# Variants of a minibinder against an AraC effector-binding domain

The target is an AraC effector-binding domain-containing protein from Paracoccaceae.

Target sequence: MAFEIELKHIPSVRLAGLAHRGPYPTIGPIFRELAALIPEPSWVEVEGGAMIGHDDPREVAPENLRSHACFVVSEGFAMVPPLEEIRYPSGRNAVLRVKGPYTLLPDAYRWLIDEWYPNSSERHRDLAMYEVYLNDPSNTAPEDLVTEIRFPLKG

Starting binder: SREERKKYVESVIDELEEFVDDILEENPNISEEKREALLSIFEEQKEFAEENVDDIARFNRPAAFAELGLFMLFLAR

Structure prediction before any mutation:
């Protein structure tokens, strides 16, 4: 698989999230909990799923990995406890669009962090990279799934 | 050790399987197509995990396993 970065201006992003501590593969129940907290009328304000991995699994023991399971939400979304509001300001990002099964994403992250970033002239902004799921795995064949990995940049 | 990593991966797979079983129990009227898709996603993730016992960092990348949780997002709808 050949990966390609697009340097893009990304508009501000508003996330409604729940924290997860533990192995990233076990985040599914947190997404279930997140979905259960959304009142039916509020679903119109939910634009898609997202995830933030805060820790590098090469440096942090699996039991201590921190992440957030998130929905991308519009400004009209009512943010009520225990949901956490997480905001990304508008700005330049390195964007890695991956088409295919989510099992491709570990290689995409490794390439972005270990190959692309060190050889770029860019600097990472002090905001965690995150991923946004652009279509629905319950009704999309694995080869047609689209995920966007966003790496916020300075300048 | 490799034995510790293998046990860790097996415990995560067991947790994923339990999650899938819970989804199916909570959604008895799920369409056959969505049921098959869910089980296929689980099998793919299990195979990925088993293939990566020796590379725990790759196994623990954020996105690899979000698919089951996102599946629940849309079942809840």
């Amino acid at each position: 698989m050949a990966f390609e970065i697009e340097l893009k201006h990304i508009p501000s992003v508003r996330l409604a999230g729940l924290a997860h501590r533990g192995p990233y593969p076990t985040i599914g129940p947190i997404f279930r909990e997140l979905a259960a907290l959304i009142p039916e009328p509020s679903w119109v304000e939910v634009e898609g799923g997202a995830m933030i991995g805060h820790d590098d699994p090469r440096e942090v023991a699996p039991e201590n990995l921190r992440s957030h399971a998130c929905f991308v939400v519009s400004e009209g979304f009512a943010m009520v406890p225990p949901l956490e509001e997480i905001r990304y300001p508008s700005g330049r990002n390195a964007v890695l669009r991956v088409k295919g099964p989510y099992t491709l994403l570990p290689d995409a992250y490794r390439w972005l962090i270990d190959e692309w970033y060190p050889n770029s002239s860019e600097r990472h902004r002090d905001l965690a990279m995150y991923e946004v799921y652009l279509n629905d795995p319950s009704n999309t064949a694995p080869e047609d799934l689209v995920t966007e990995i966003r790496f916020p940049l300075k300048g | 050790s490799r034995e510790e990593r293998k046990k860790y991966v097996e415990s995560v797979i067991d947790e994923l399987e339990e999650f899938v079983d819970d989804i199916l129990e909570e959604n008895p009227n799920i369409s056959e197509e969505k049921r098959e898709a869910l089980l296929s996603i689980f099998e793919e993730q299990k195979e990925f995990a088993e293939e990566n016992v020796d590379d725990i960092a790759r196994f623990n990348r954020p996105a690899a396993f979000a698919e089951l949780g996102l599946f629940m997002l849309f079942l809840a709808r």

All structures and binding outcomes here are computational predictions, and none has been measured.

1. The first mutant is F19E, in binder helix 1, where the phenylalanine lies against target G28, P29 and R32. Predicted affinity is lower, so the starting binder remains the incumbent, the best design so far. The mutant cannot be placed reliably on the target. Glutamate might have paired with the arginine, but it probably cannot replace a ring covering glycine and proline.

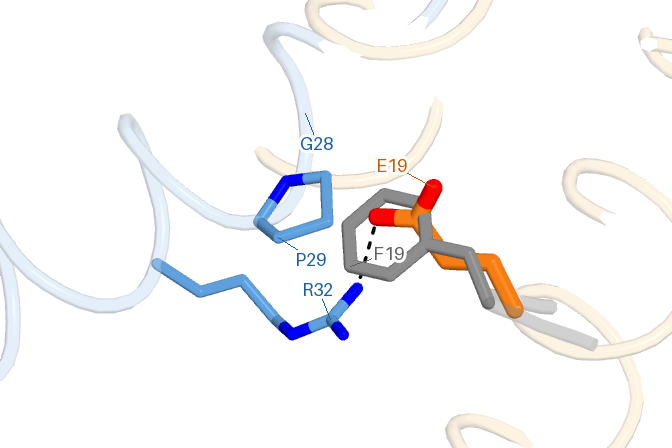
F19E beside target G28, P29 and R32, with the old side chain gray, the new one orange and target residues blue. The close-ups each come from a single predicted structure, whose polar contacts are dashed; only those that persist from model to model count as bonds in the text.

2. N60I+A64V changes a helix 3 asparagine touching target L65 and a loop alanine touching target P106. The pair lowers predicted affinity and is dropped. No dependable pose emerges. The branched side chains may crowd this turn, though either swap could be responsible.

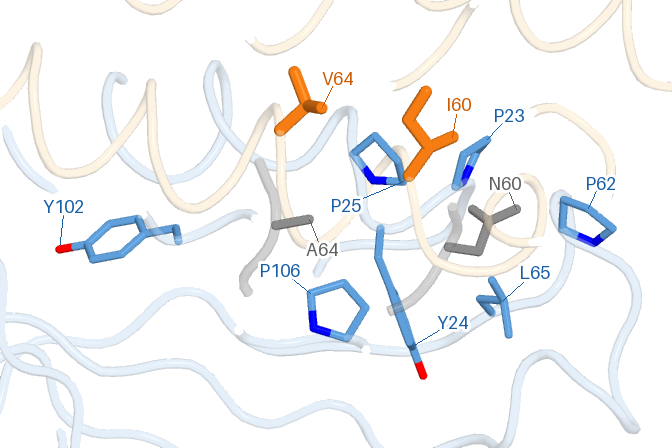
N60I+A64V laid onto the incumbent's pose, near target P25, L65 and P106.

3. In K34G+F71P, the helix 2 lysine only grazes target S138, while the helix 4 phenylalanine rests on target P137 and S138. Predicted affinity falls below the incumbent's. The mutant's placement is uncertain, but glycine and proline both tend to destabilize helices, so the fold may suffer along with the contacts.

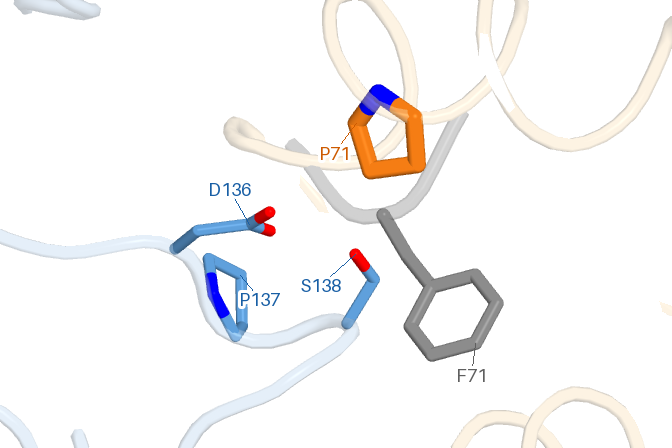
F71P superimposed on the incumbent's pose, beside target D136, P137 and S138.

4. E15F replaces a helix 1 glutamate that touches target T26. Predicted affinity is higher, and this mutant becomes the incumbent. The ring keeps that contact and also reaches target P29, probably extending the nonpolar surface that binder F19 offers one turn away.

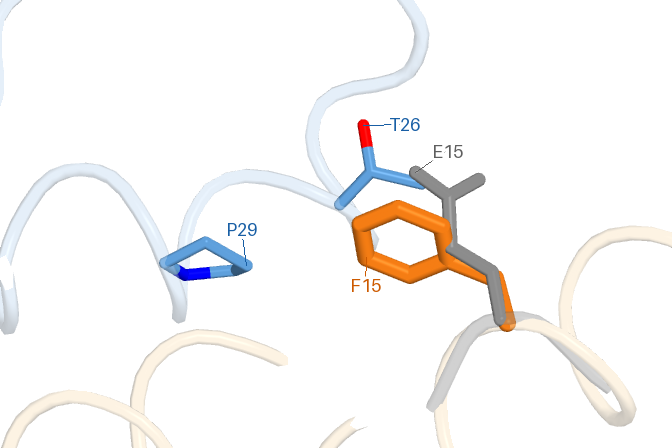
E15F with target T26 and P29.

5. F15D puts an acid in place of that ring on target T26 and P29. With aspartate, predicted affinity is lower, so F15 stays. The short, charged side chain makes no lasting contact, which supports the idea that this patch favors reach and nonpolar area.

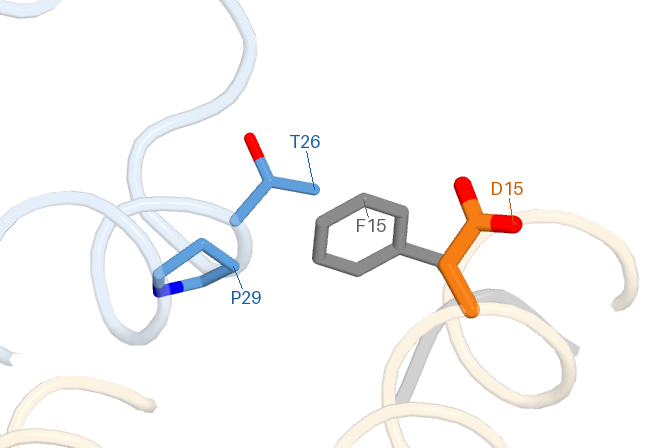
F15D with target T26 and P29.

6. L70Q alters a helix 4 leucine seated among target F31, Y102, Y133 and P137. Predicted affinity is about the same, and the leucine is retained. Glutamine loses target F31 but keeps the rest. A polar side chain of similar size may be tolerable because the neighboring tyrosines are partly polar themselves.

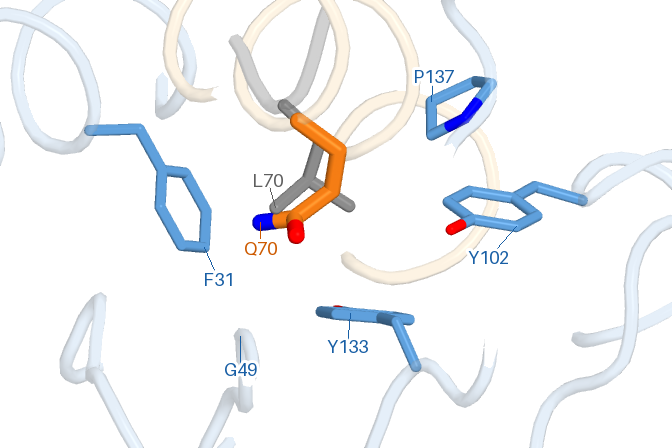
L70Q among target F31, Y102, Y133 and P137.

7. V12I+L73V changes a helix 1 valine on target P25 and a helix 4 leucine against target A35, W43 and F71. Predicted affinity is much higher, and both swaps are carried forward. Binder I12 adds target P23, and binder V73 adds target F31 while keeping the leucine's partners, though binder F19 loses target R32. A longer side chain at one site and a shorter one at the other may seat the helices better, but their contributions cannot be separated.

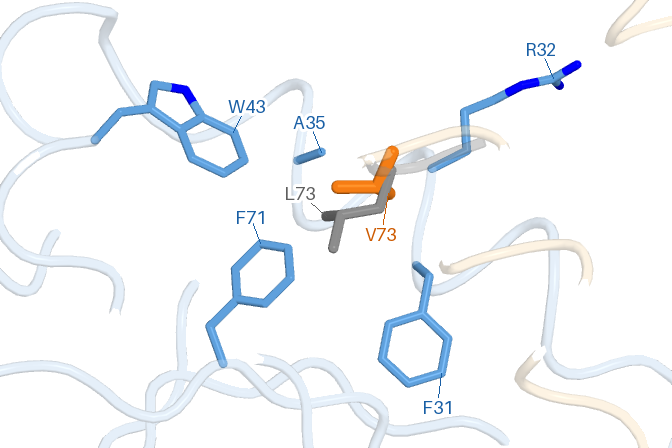
L73V among target F31, A35, W43 and F71.

8. F71Q+R77W replaces the binder's ring on target P137 and S138, along with its terminal arginine, which forms a salt bridge with target E40 and leans on target W43. This mutant has much lower predicted affinity and is set aside. The glutamine hydrogen-bonds to the backbone of target P137 and still touches S138, while the tryptophan keeps only target W43. The new bond apparently does not make up for losing the ring, the salt bridge or both.

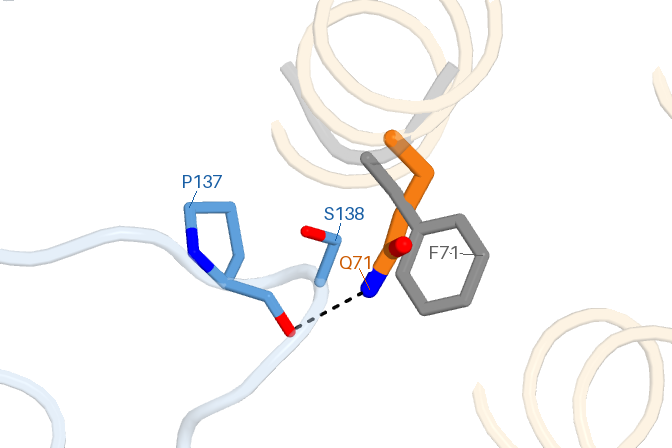
F71Q beside target P137 and S138.

9. F19Y+F71D acts on two binder phenylalanines, the first on target G28 and P29, the second on target P137 and S138. Predicted affinity drops sharply, and the incumbent stands. The tyrosine keeps its packing, reaches target R32 and hydrogen-bonds to the backbone of target G28. The aspartate hardly meets the target loop, and binder K34 loses a hydrogen bond to the backbone of target S138. That makes F71D the likelier cause, although it is not tested alone.

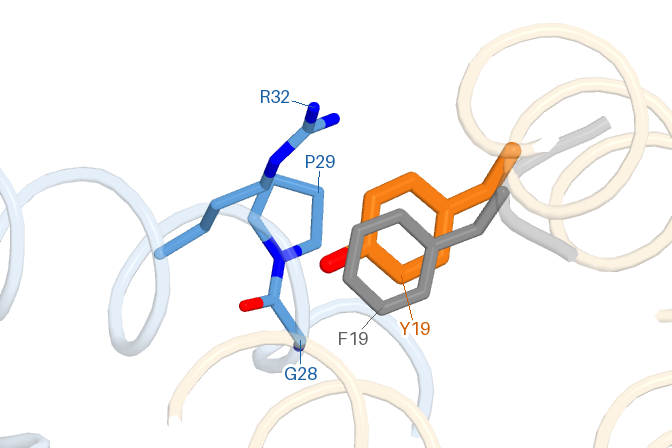
F19Y beside target G28, P29 and R32.

10. F74L+R77W changes a helix 4 ring on target D136 and the arginine that engages target E40 and W43. The result is a much lower predicted affinity, and neither swap is kept. The leucine touches target D136 and P137, and the tryptophan target W43 and V46, but the salt bridge is gone and binder L70 loses target P137. Both mutants containing R77W fare badly, which points to the charge pair without isolating it.

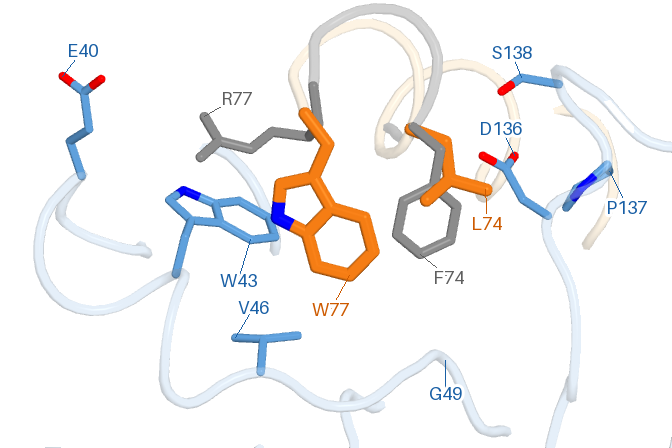
F74L+R77W with target E40, W43, V46, D136 and P137.

11. A63G removes a methyl group in the loop before helix 4, where the alanine touches target L105 and E131 and its backbone hydrogen-bonds to that glutamate. Predicted affinity rises, making this the incumbent. Glycine only brushes its surroundings, but binder A66 trades target F31 and Y133 for Y102, and binder E67 gains target L145. A smaller, more flexible residue may let the start of helix 4 settle more comfortably.

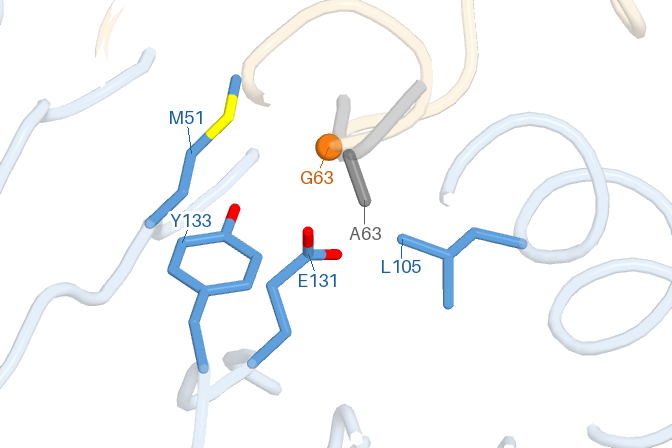
A63G near target M51, L105, E131 and Y133.

12. F48Y+L70P alters a helix 2 ring on target T103 and P106, and the leucine among target F31, Y102, Y133 and P137. Predicted affinity is far lower, so the pair is discarded. The tyrosine keeps the ring's partners, the proline loses target F31, and binder K34 loses its hydrogen bonds to target S138 and N139. Since L70Q gives up the same phenylalanine contact at no evident cost, distortion of helix 4 by proline is a more plausible cause, though F48Y may contribute.

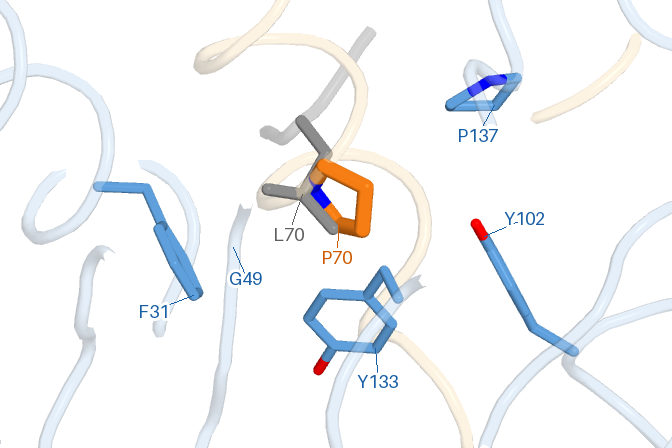
L70P among target F31, Y102, Y133 and P137.

13. Both swaps of A66V+M72D lie in helix 4, where the alanine touches target Y102 and the methionine target R32. Predicted affinity is essentially unchanged, and the incumbent stays. The valine adds target F31 and Y133, and the aspartate forms a salt bridge with target R32. However, binder E26 loses its own bridge to that arginine and binder V73 loses target W43, so gains and losses may cancel.

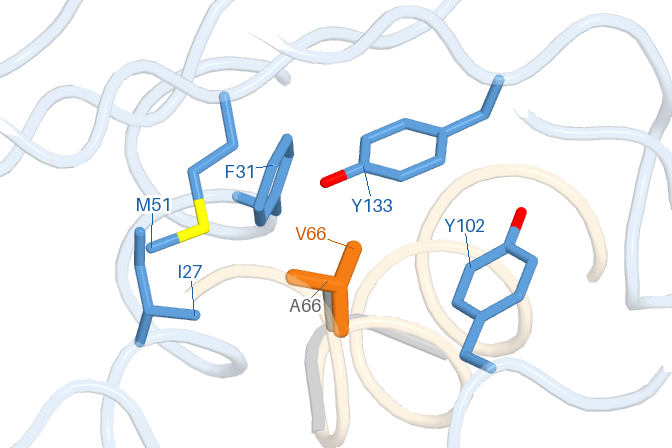
A66V near target F31, Y102 and Y133.

14. E67Q neutralizes a helix 4 glutamate that contacts target Y102, P137 and L145 and hydrogen-bonds to the tyrosine's backbone. Predicted affinity holds about level, and the swap is not adopted. Glutamine keeps target Y102 and L145 but loses the proline contact and the hydrogen bond, suggesting that these and the charge contribute little on balance.

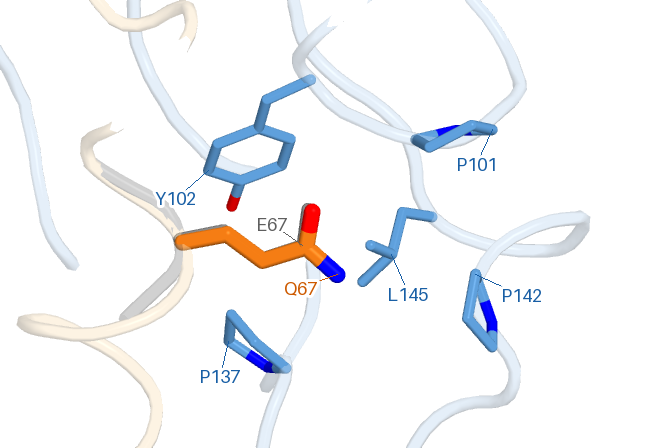
E67Q near target Y102, P137 and L145.

15. G63I puts a branched side chain where the loop glycine skims target M51, Y102, L105, E131 and Y133. Predicted affinity is much lower, and glycine remains. The isoleucine contacts target L105, Y109 and E131, while binder A66 shifts from target Y102 back to F31 and Y133, and binder E67 loses target P137. Glycine outranks both alanine and isoleucine here, so bulk probably displaces the loop even as it adds local contacts.

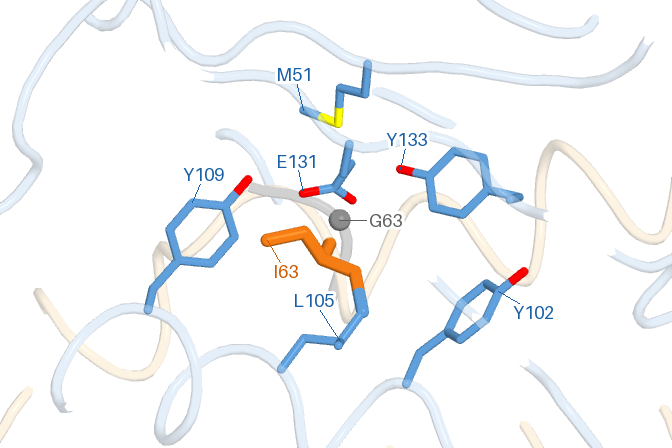
G63I among target M51, L105, Y109 and E131.

16. F59I+R61S changes a helix 3 ring on target P25 and a loop arginine against target P57, P106 and Y109. That arginine pairs with binder D56 and lies near target R58. Predicted affinity is higher, and both swaps join the incumbent. The isoleucine scarcely reaches target P25 and the serine keeps only target P106, so packing does not explain the gain. Relief of repulsion between the two arginines could, but neither swap is tested alone.

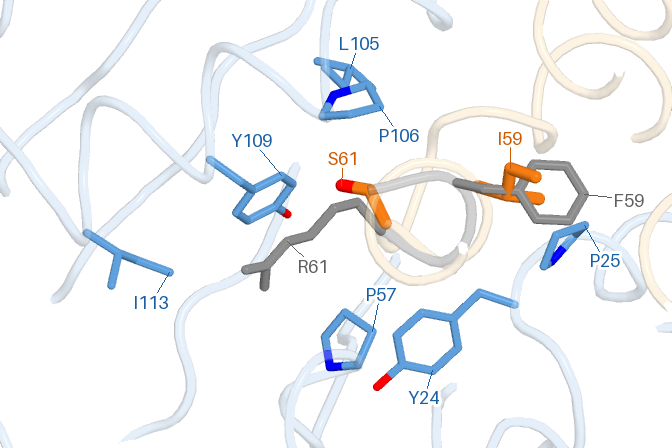
F59I+R61S with target P25, P57, P106 and Y109.

The best design overall carries V12I+E15F+F59I+R61S+A63G+L73V. Its predicted affinity is much higher than that of the starting binder, and its interface is modelled with confidence.

Final binder: SREERKKYVESIIDFLEEFVDDILEENPNISEEKREALLSIFEEQKEFAEENVDDIARINSPGAFAELGLFMVFLAR

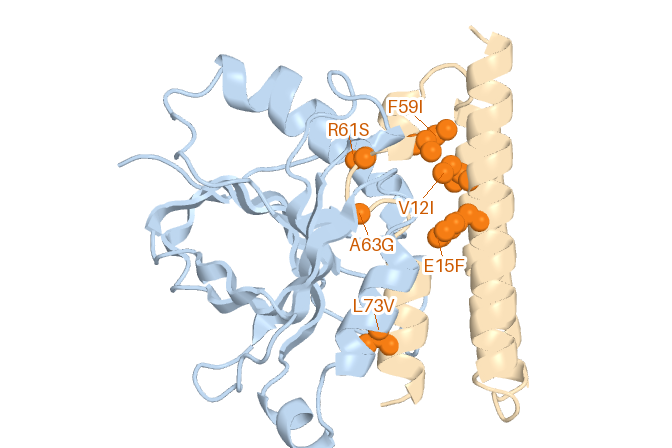
The whole final complex, with the target pale blue, the binder pale orange and side chains that differ from the start as orange spheres.

The predictions favor a nonpolar face on binder helix 1, with I12, F15 and F19 covering the proline-rich target stretch from P23 to P29. The evidence is cleanest at positions 15 and 19, where phenylalanine outranks the acids tried. On helix 4, the favored design sets a compact V73 against target F31, A35 and W43, and aromatic rings at 71 and 74 against the target loop from D136 to S138. Just beyond, binder R77 pairs with target E40. These last four preferences rest on paired swaps and are less certain. Binder positions 67 and 70 also sit in the interface, but each accepts glutamine.

In the loop before helix 4, the predictions favor small residues: glycine at 63 and, together with I59, serine in place of the arginine at 61 near target R58. They argue against bulk at 63 and acids at 15 or 19. More tentatively, they also argue against proline in helix 4, branched residues at 60 and 64 together, polar residues at 71, and giving up the positive charge at 77.